Fitting an antibody to an acidic helical surface

How can an antibody grip a surface where acidic side chains lie among tyrosines, isoleucines and a leucine? The nonpolar groups favor being covered, while the carboxylates pay a price for leaving water unless they find hydrogen-bond partners. This mostly helical site belongs to a host cell surface-exposed lipoprotein from the Terrabacteria group, and the sequence here may be a single domain of it.

Target sequence: MRSIVKRDAQYAVDHCGADWYEQAYKCAKGYMEDNSLSRSELIDQLIYEGYSPEQAIYGVDRVFR

Starting antibody Fv: VH: QVQLVQSGAEVKKPGSSVKVSCKASGGSISDTTISWVRQAPGQGLEWMGWIIPLVGHTNYAQKFQGRVIITADESSNTAYMELNSLKSEDTAVYYCAKGLVEDIGGGYKLPIPALGIWGQGTMVTVSS VL: DIVLTQTPLSLPVSLGDQASISCRSSQSVSDLKGPNEVHWYLQKPGQSPKLLIYKTSTRYSGVPDRFSGSGSGTDFTLKISRVEAEDLGVYFCSQYSVRSGITFGAGTKLELK

Predicted complex (target, then binder):
Amino acid sequence: MRSIVKRDAQYAVDHCGADWYEQAYKCAKGYMEDNSLSRSELIDQLIYEGYSPEQAIYGVDRVFR
Amino acid sequence: QVQLVQSGAEVKKPGSSVKVSCKASGGSISDTTISWVRQAPGQGLEWMGWIIPLVGHTNYAQKFQGRVIITADESSNTAYMELNSLKSEDTAVYYCAKGLVEDIGGGYKLPIPALGIWGQGTMVTVSS
Amino acid sequence: DIVLTQTPLSLPVSLGDQASISCRSSQSVSDLKGPNEVHWYLQKPGQSPKLLIYKTSTRYSGVPDRFSGSGSGTDFTLKISRVEAEDLGVYFCSQYSVRSGITFGAGTKLELK
């Protein structure tokens, strides 16, 4: 299941109580399946997709745990 | 209006370290990125890295990895760049710069990796 | 790393001329999502760089409408419709990618003939 790109889905899902921390993890995991990114690079990638810094760090740290 | 004011010029010997400060006024350093960019005399611009002060997250250009440390102190609204093991090639003006933020609706903000506000620059001279 | 090639490196003009500066990015193979955009800066002698255009075509606050940006893919252009004395200096393009960070072109010096 592909992650939701937050930029494109932001308004529509805010009213449904989406767990953006879990979505950040799924997004991070998807990137690492196809790429070899450092922790810092992956965090930056998620931030520029529209995740908050806290959400990005949470999601990435689950991948690098 | 946000302004960035940097610490004064420094003269250093090879092998030493320098720490440059960048204090913001008129707004917080914590709402986007703070980058450090240097420019050797007569040369172009070279990005060194950035920090997201809100969470202390950094990313460094590979050339500077292991030599540069970027930090921020939210209580003083100040970012810092420390460059270690200085060489004559490190003689440059060092700028701090604040990245843009775009509102994308619903209270969400997207950082834009364009540098909208620049400090005045700090000359660091490394000479034997 | 993504390399930005600016042309020309020096652009002599008369006041009132139209000026055009090119920025071409190298192409790298990548699966990463990201905007394919450049940003433009002007550095006047003895000053810090100032942002002019971001996201290829959006003018930054306070930038006159004689400045315009365009482009897509690997080819980007900054145009000045009527050069004024305050426009003289060195123009840099920049890009961001997660693997390269921010990189700058080498600069284009806009100077009087």
């Amino acid at each position: 299941m592909r992650s939701i790109v937050k930029r494109d889905a932001q308004y529509a899902v805010d009213h449904c109580g989406a767990d953006w921390y879990e979505q950040a993890y799924k997004c991070a995991k998807g990137y690492m399946e196809d790429n070899s990114l450092s922790r810092s690079e992956l965090i930056d990638q998620l931030i520029y997709e529209g995740y908050s810094p806290e959400q990005a760090i949470y999601g990435v740290d689950r991948v690098f745990r | 209006q946000v302004q960035l004011v940097q610490s004064g010029a420094e003269v250093k010997k090879p092998g030493s370290s320098v720490k440059v400060s960048c204090k913001a006024s008129g707004g917080s350093i914590s709402d986007t990125t703070i980058s450090w960019v240097r420019q050797a005399p007569g040369q172009g611009l070279e990005w060194m890295g950035w920090i997201i002060p809100l969470v202390g997250h950094t990313n460094y250009a590979q050339k500077f990895q292991g030599r540069v440390i970027i930090t921020a102190d939210e209580s003083s609204n100040t970012a810092y760049m420390e460059l270690n093991s200085l060489k004559s090639e490190d003689t440059a003006v060092y700028y701090c710069a604040k990245g843009l933020v775009e509102d994308i609706g619903g209270g969400y903000k997207l950082p834009i990796p364009a540098l909208g506000i620049w400090g005045q620059g700090t000359m660091v001279t490394v000479s034997s | 790393d993504i390399v930005l090639t600016q042309t020309p490196l020096s652009l002599p003009v008369s006041l009132g001329d139209q000026a055009s500066i090119s920025c071409r990015s190298s192409q790298s193979v990548s699966d990463l999502k990201g905007p394919n955009e450049v940003h433009w800066y002007l550095q006047k002698p003895g000053q810090s760089p100032k942002l002019l255009i971001y996201k290829t075509s959006t003018r930054y606050s306070g930038v006159p409408d004689r400045f315009s940006g365009s482009g897509s893919g690997t080819d980007f252009t900054l145009k000045i419709s009527r050069v004024e004395a305050e426009d003289l200096g060195v123009y840099f393009c920049s890009q961001y990618s997660v693997r390269s960070g921010i990189t700058f072109g080498a600069g284009t010096k806009l100077e009087l003939k």

Every structure, and every gain, loss or lack of change, is estimated by computation rather than measured. HC and LC mark the antibody's heavy and light chains, each numbered sequentially. Each round alters the parent, meaning the best design so far.

At the start, HC W50, H57 and N59 hydrogen-bond to target D44. Target Y48 meets HC W50, the CDR-H3 loop and LC Y96, while other LC residues cover target Y31, N35, L37, E41 and Q45.

Problem: What does HC T33I, in CDR-H1, do?

Solution: Computed binding stays about level, and the parent is retained. The threonine only grazes target Y48, whereas isoleucine rests against it. The added nonpolar contact brings no evident advantage.

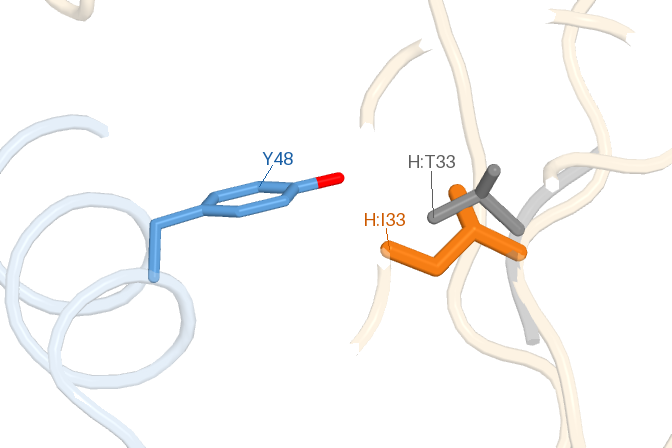
HC T33I beside target Y48, with the old side chain in gray, the new one in orange and the target in blue. Dashes in these pictures mark polar contacts in a single prediction; only those that persist from model to model count as bonds in the text.

Problem: What happens when HC G106H adds a side chain in CDR-H3?

Solution: The variant is an equivalent predicted binder and is set aside. Neither glycine nor histidine touches the target consistently. Elsewhere, LC P35 gains contact with target Y48 and HC L110 loses target R7.

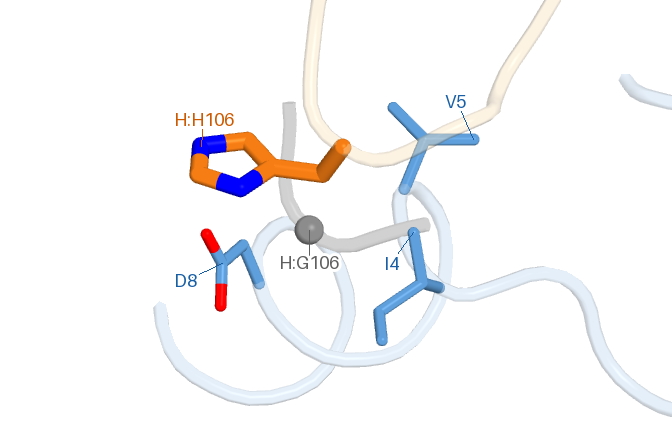
HC G106H with target I4, V5 and D8.

Problem: How does LC Y96W, an exchange of aromatic rings in CDR-L3, fare?

Solution: Computed binding goes up, and this variant becomes the parent. Both rings lie against target Y48, which LC P35 now reaches too. The broader indole may cover that tyrosine better. The gain comes even though HC N59 stops packing against target D44 and HC Y108 loses its hydrogen bond to target D14.

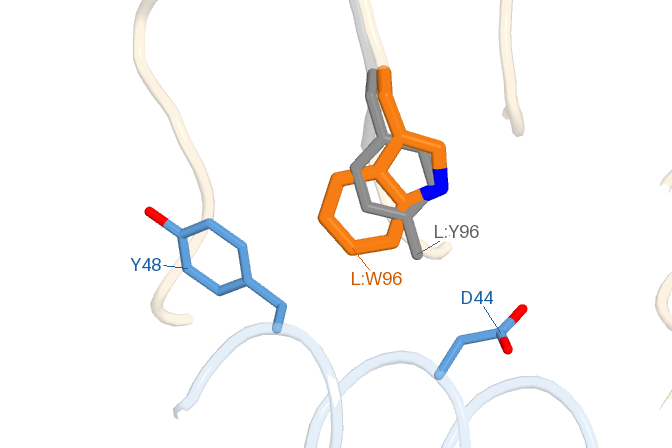
LC Y96W with target D44 and Y48.

Problem: LC V98I adds one carbon to a CDR-L3 side chain. What follows?

Solution: The substitution is predicted to destabilize the complex, so valine stays. Isoleucine keeps valine's contacts with target E41 and Q45 and extends to D44. However, HC W50 loses its hydrogen bond to target D44, and LC R99 trades packing against target L37 for a salt bridge with E41. The extra bulk plausibly disturbs its neighbors.

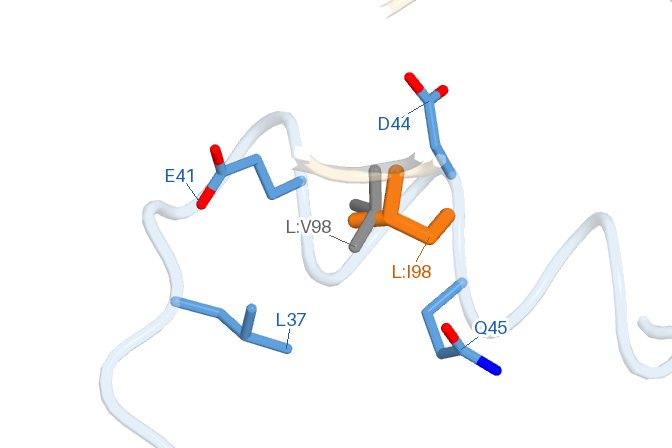
LC V98I with target L37, E41, D44 and Q45.

Problem: What is the effect of HC P111F in CDR-H3?

Solution: Predicted stability is essentially unchanged, and proline is kept. Phenylalanine touches target P53 as well as proline's partner, I47, and LC W96 gains target D44. Losses may offset this: HC L110 leaves target Y48, and LC K33 gives up both target V5 and a backbone hydrogen bond to Q45.

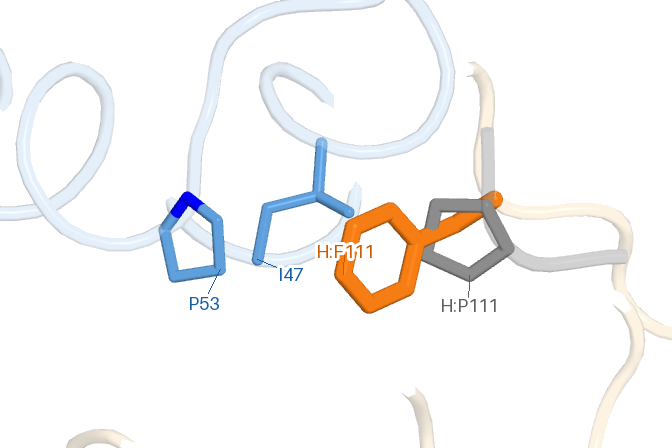
HC P111F with target I47 and P53.

Problem: How does the complex respond to HC I52Y in CDR-H2?

Solution: The variant is a better predicted binder and takes over as parent. Isoleucine sits against target P53, while tyrosine settles against target I47. An aromatic face may suit that nonpolar side chain well enough to outweigh the contacts lost between HC L110 and target Y48 and between LC K33 and target V5.

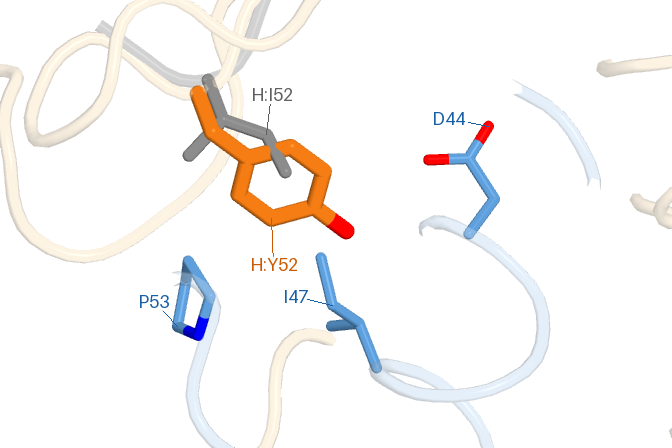
HC I52Y with target D44, I47 and P53.

Problem: HC N59L replaces an amide in CDR-H2 with a hydrocarbon of similar size. What is the result?

Solution: Computed binding goes down sharply, and asparagine remains. Leucine touches target S40 and D44 but cannot make asparagine's hydrogen bond to D44. Covering a carboxylate while removing one of its partners is the likely cost. LC K33 also loses its backbone hydrogen bond to target Q45, although LC W96 gains contact with target D44.

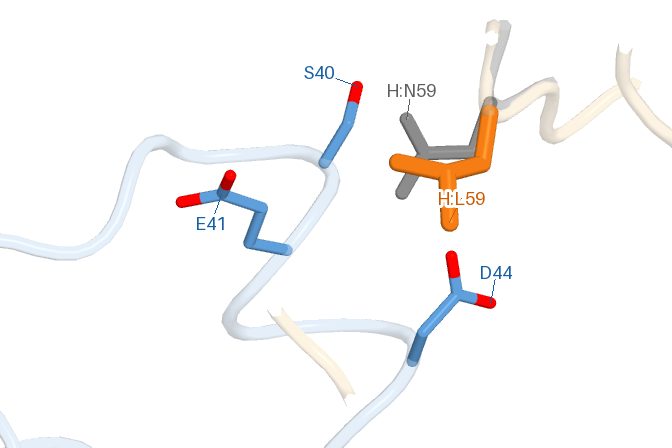
HC N59L with target S40, E41 and D44.

Problem: What comes of removing an acidic side chain from CDR-L1 with LC D31G?

Solution: The substitution is predicted to be neutral and is not adopted in this round. Aspartate and glycine both just brush target N35, suggesting that the side chain contributes little. A new contact between LC W96 and target D44 makes no evident difference.

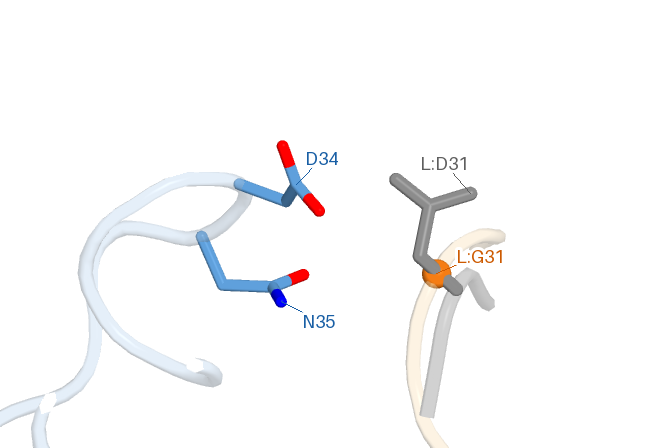
LC D31G with target D34 and N35.

Problem: How does HC Y108I, in CDR-H3, compare with the parent?

Solution: Computed binding holds steady, and the parent stands. Tyrosine lies against target K6 and Q10, whereas isoleucine merely skims target Y11. The tyrosine's contacts therefore seem dispensable.

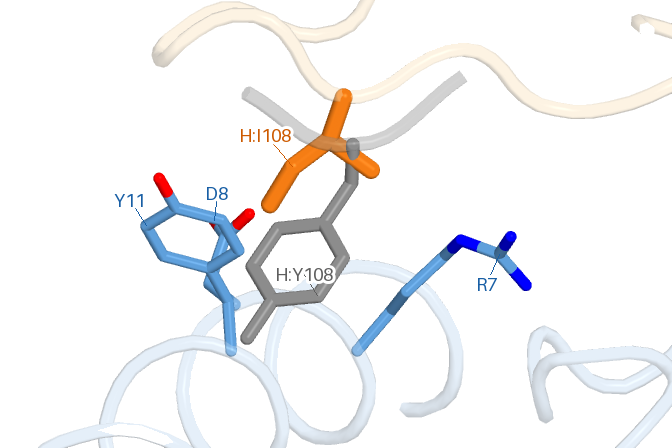
HC Y108I with target R7, D8 and Y11, the old binder superimposed on the new pose.

Problem: What do HC Y108R, LC K33R and LC W96Y, in CDR-H3, CDR-L1 and CDR-L3, do together?

Solution: They make a poorer predicted binder, and none is kept. HC R108 leaves target K6 and Q10 for glancing contacts with G50, Y51, S52 and Q55. LC R33 forms a salt bridge with target E49 in place of the backbone hydrogen bond to Q45. LC Y96 still meets target Y48, but LC P35 no longer does, and LC L32 loses target N35. Undoing the earlier tryptophan gain may contribute, though this round cannot separate the substitutions.

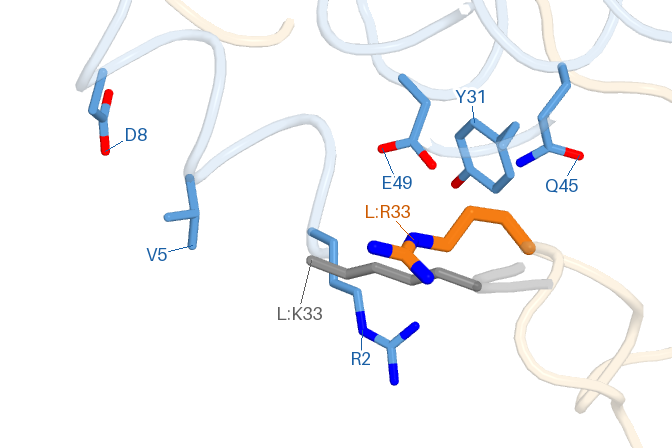
LC K33R with target R2, V5, D8, Y31, Q45 and E49.

Problem: LC D31E lengthens an acidic side chain in CDR-L1. What does that do?

Solution: There is no appreciable shift in computed binding, so the parent carries on. Aspartate's faint contact with target N35 disappears, and glutamate finds no lasting partner. As with glycine, the position appears tolerant.

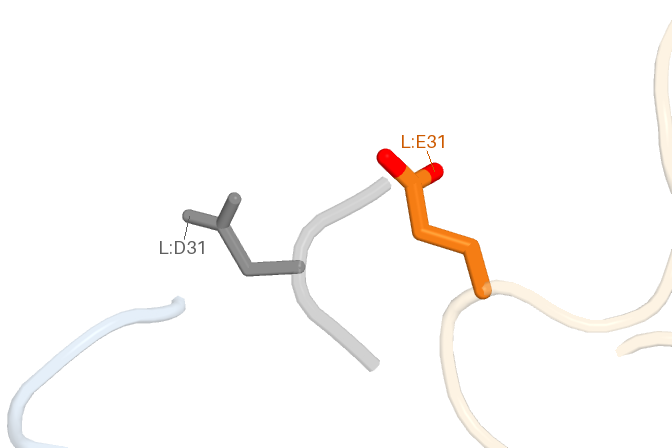
LC D31E, the old binder superimposed on the new pose, with no target residue near enough to draw.

Problem: What happens when HC L54S in CDR-H2, LC D31G in CDR-L1 and LC R99Y in CDR-L3 are combined?

Solution: The set is predicted to stabilize the complex, and all three enter the parent. LC Y99 keeps arginine's packing against target L37 but not its hydrogen bond to the S36 backbone. HC S54, like the leucine before it, stays at the fringe near target E54, and LC G31 shifts its light touch from target N35 to Q45 and Y48.

Nearby, LC L32 now packs against target Q45 and takes over the backbone hydrogen bond from LC K33. LC W96 gains target D44, while LC P35 draws back from target Y48. Glycine may help CDR-L1 resettle, but it is neutral alone, and no single substitution can be credited.

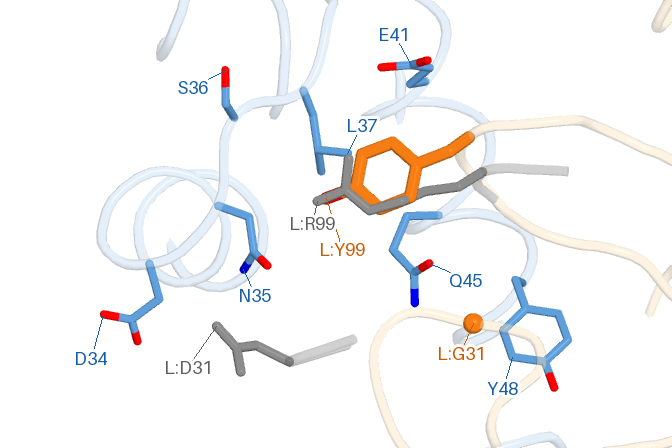
LC R99Y and LC D31G with target D34, N35, S36, L37, E41, Q45 and Y48.

Problem: What does LC W96Y, in CDR-L3, do on its own?

Solution: Computed binding goes down, and tryptophan is retained. Tyrosine holds target Y48 but loses D44, against which HC H57 now packs. Tryptophan thus wins in two different parents. Since its first gain comes without the contact to target D44, the larger ring's overall fit is a likelier reason than that contact alone.

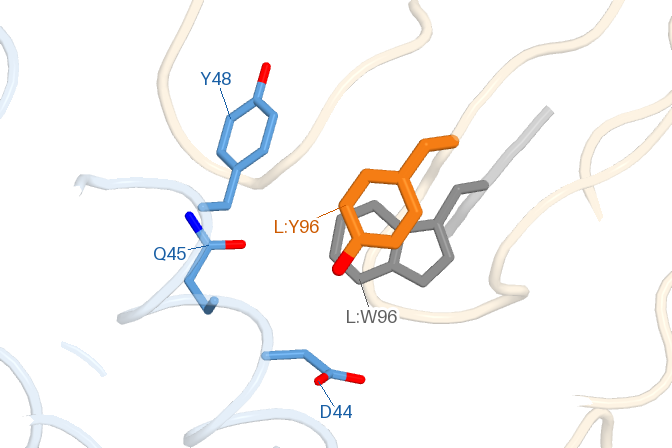
LC W96Y with target D44, Q45 and Y48.

Problem: How does a smaller ring in CDR-L3, LC Y99H, perform?

Solution: It gives a comparable predicted binder, and tyrosine stays. Either ring leans on target L37, so tyrosine does not seem uniquely suited here. LC V98 loses its contact with target Q45 at no clear cost.

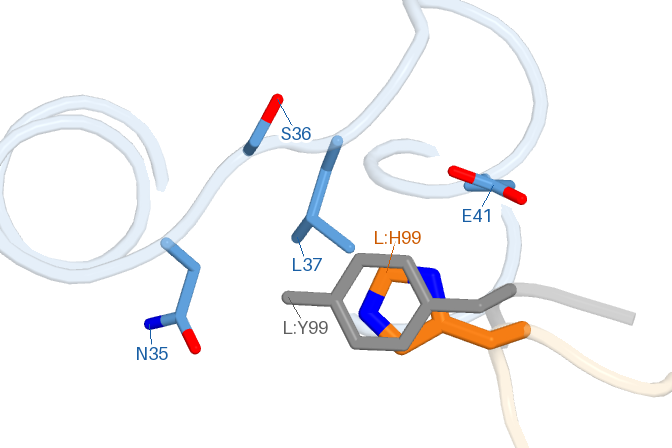
LC Y99H with target N35, S36, L37 and E41.

Problem: What follows from LC V98E, which puts a carboxylate in CDR-L3?

Solution: It is predicted to destabilize the complex severely and is dropped. In the parent, valine nestles among target L37, E41 and Q45. The variant cannot be placed reliably on the target, so its contacts are unknown. Repulsion from target E41 and the burial of a longer, charged side chain are plausible causes.

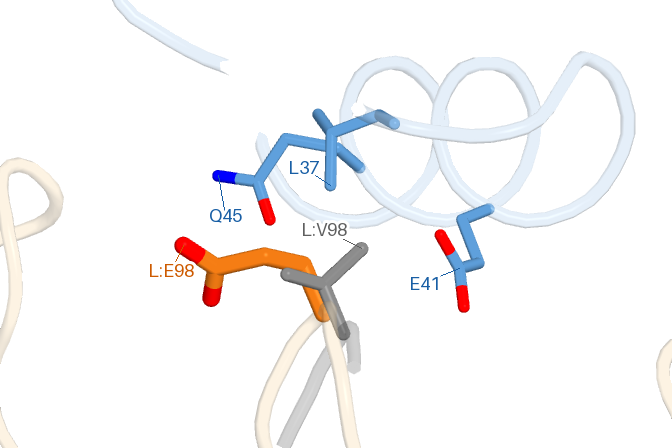
LC V98E with target L37, E41 and Q45.

Problem: And what follows from LC P35E, which puts a carboxylate in CDR-L1?

Solution: Computed binding scarcely moves, and the parent is unchanged. Proline and glutamate each make only marginal contact with target Y48. The charge is probably tolerated because it is not pressed against the target.

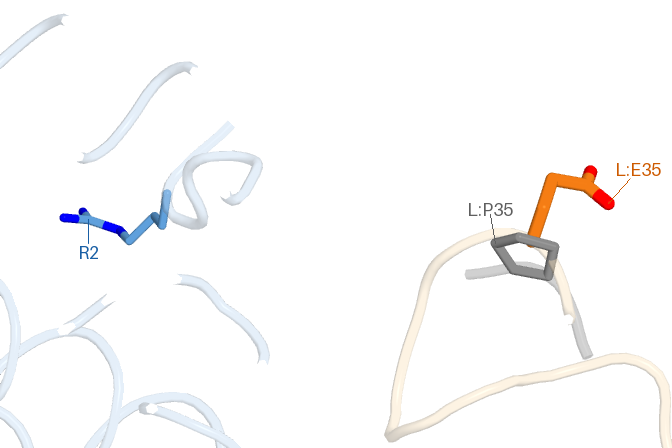
LC P35E with target R2.

Problem: How do HC S54P, HC Y108I and LC K33T, in CDR-H2, CDR-H3 and CDR-L1, fare as a group?

Solution: The variant is a much poorer predicted binder and is discarded. In the parent, HC S54 lightly touches target P53 and E54, HC Y108 grazes target R7, and LC K33 rests on target Y31. No dependable arrangement emerges for the variant, so contacts cannot explain the drop. HC Y108I is neutral in an earlier parent, which casts suspicion on the proline's backbone constraint or the loss of the lysine, but neither is isolated.

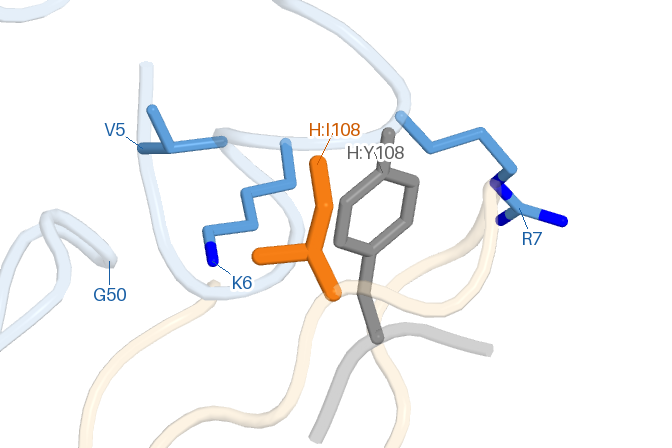
HC Y108I with target V5, K6, R7 and G50, the variant superimposed on the earlier design's pose.

The best design overall comes from the twelfth round and carries HC I52Y and L54S with LC D31G, Y96W and R99Y. It is a far better predicted binder than the start, with moderate confidence in its modelled interface.

Final sequence: VH: QVQLVQSGAEVKKPGSSVKVSCKASGGSISDTTISWVRQAPGQGLEWMGWIYPSVGHTNYAQKFQGRVIITADESSNTAYMELNSLKSEDTAVYYCAKGLVEDIGGGYKLPIPALGIWGQGTMVTVSS VL: DIVLTQTPLSLPVSLGDQASISCRSSQSVSGLKGPNEVHWYLQKPGQSPKLLIYKTSTRYSGVPDRFSGSGSGTDFTLKISRVEAEDLGVYFCSQWSVYSGITFGAGTKLELK

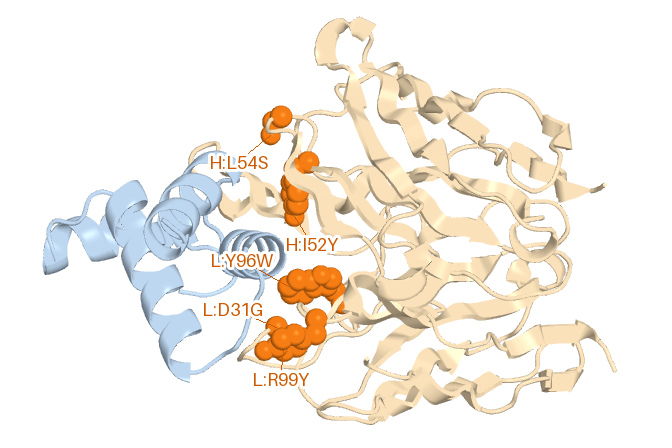
The whole final complex, with the target in pale blue, the binder in pale orange and the side chains that differ from the start as orange spheres.

The predictions favor a binder that gives target D44 hydrogen-bond partners and covers the nonpolar groups around it. HC W50, H57 and N59 supply those partners, though only N59 is tested directly. Large aromatics are favored alongside them: tyrosine at HC 52 against target I47, and tryptophan at LC 96 against target Y48 and D44. At LC 98, small, uncharged valine does best of the residues tried, while either tyrosine or histidine at LC 99 serves against target L37. HC V55, HC P113, LC L32 and LC K33 complete the modelled packing.

Single substitutions at HC 33, 106, 108 and 111 and at LC 31 and 35 leave computed binding about the same, even when they add contacts. What the predictions advise against is replacing the hydrogen-bonding amide at HC 59 with a hydrocarbon, shrinking the ring at LC 96, and adding bulk or negative charge at LC 98.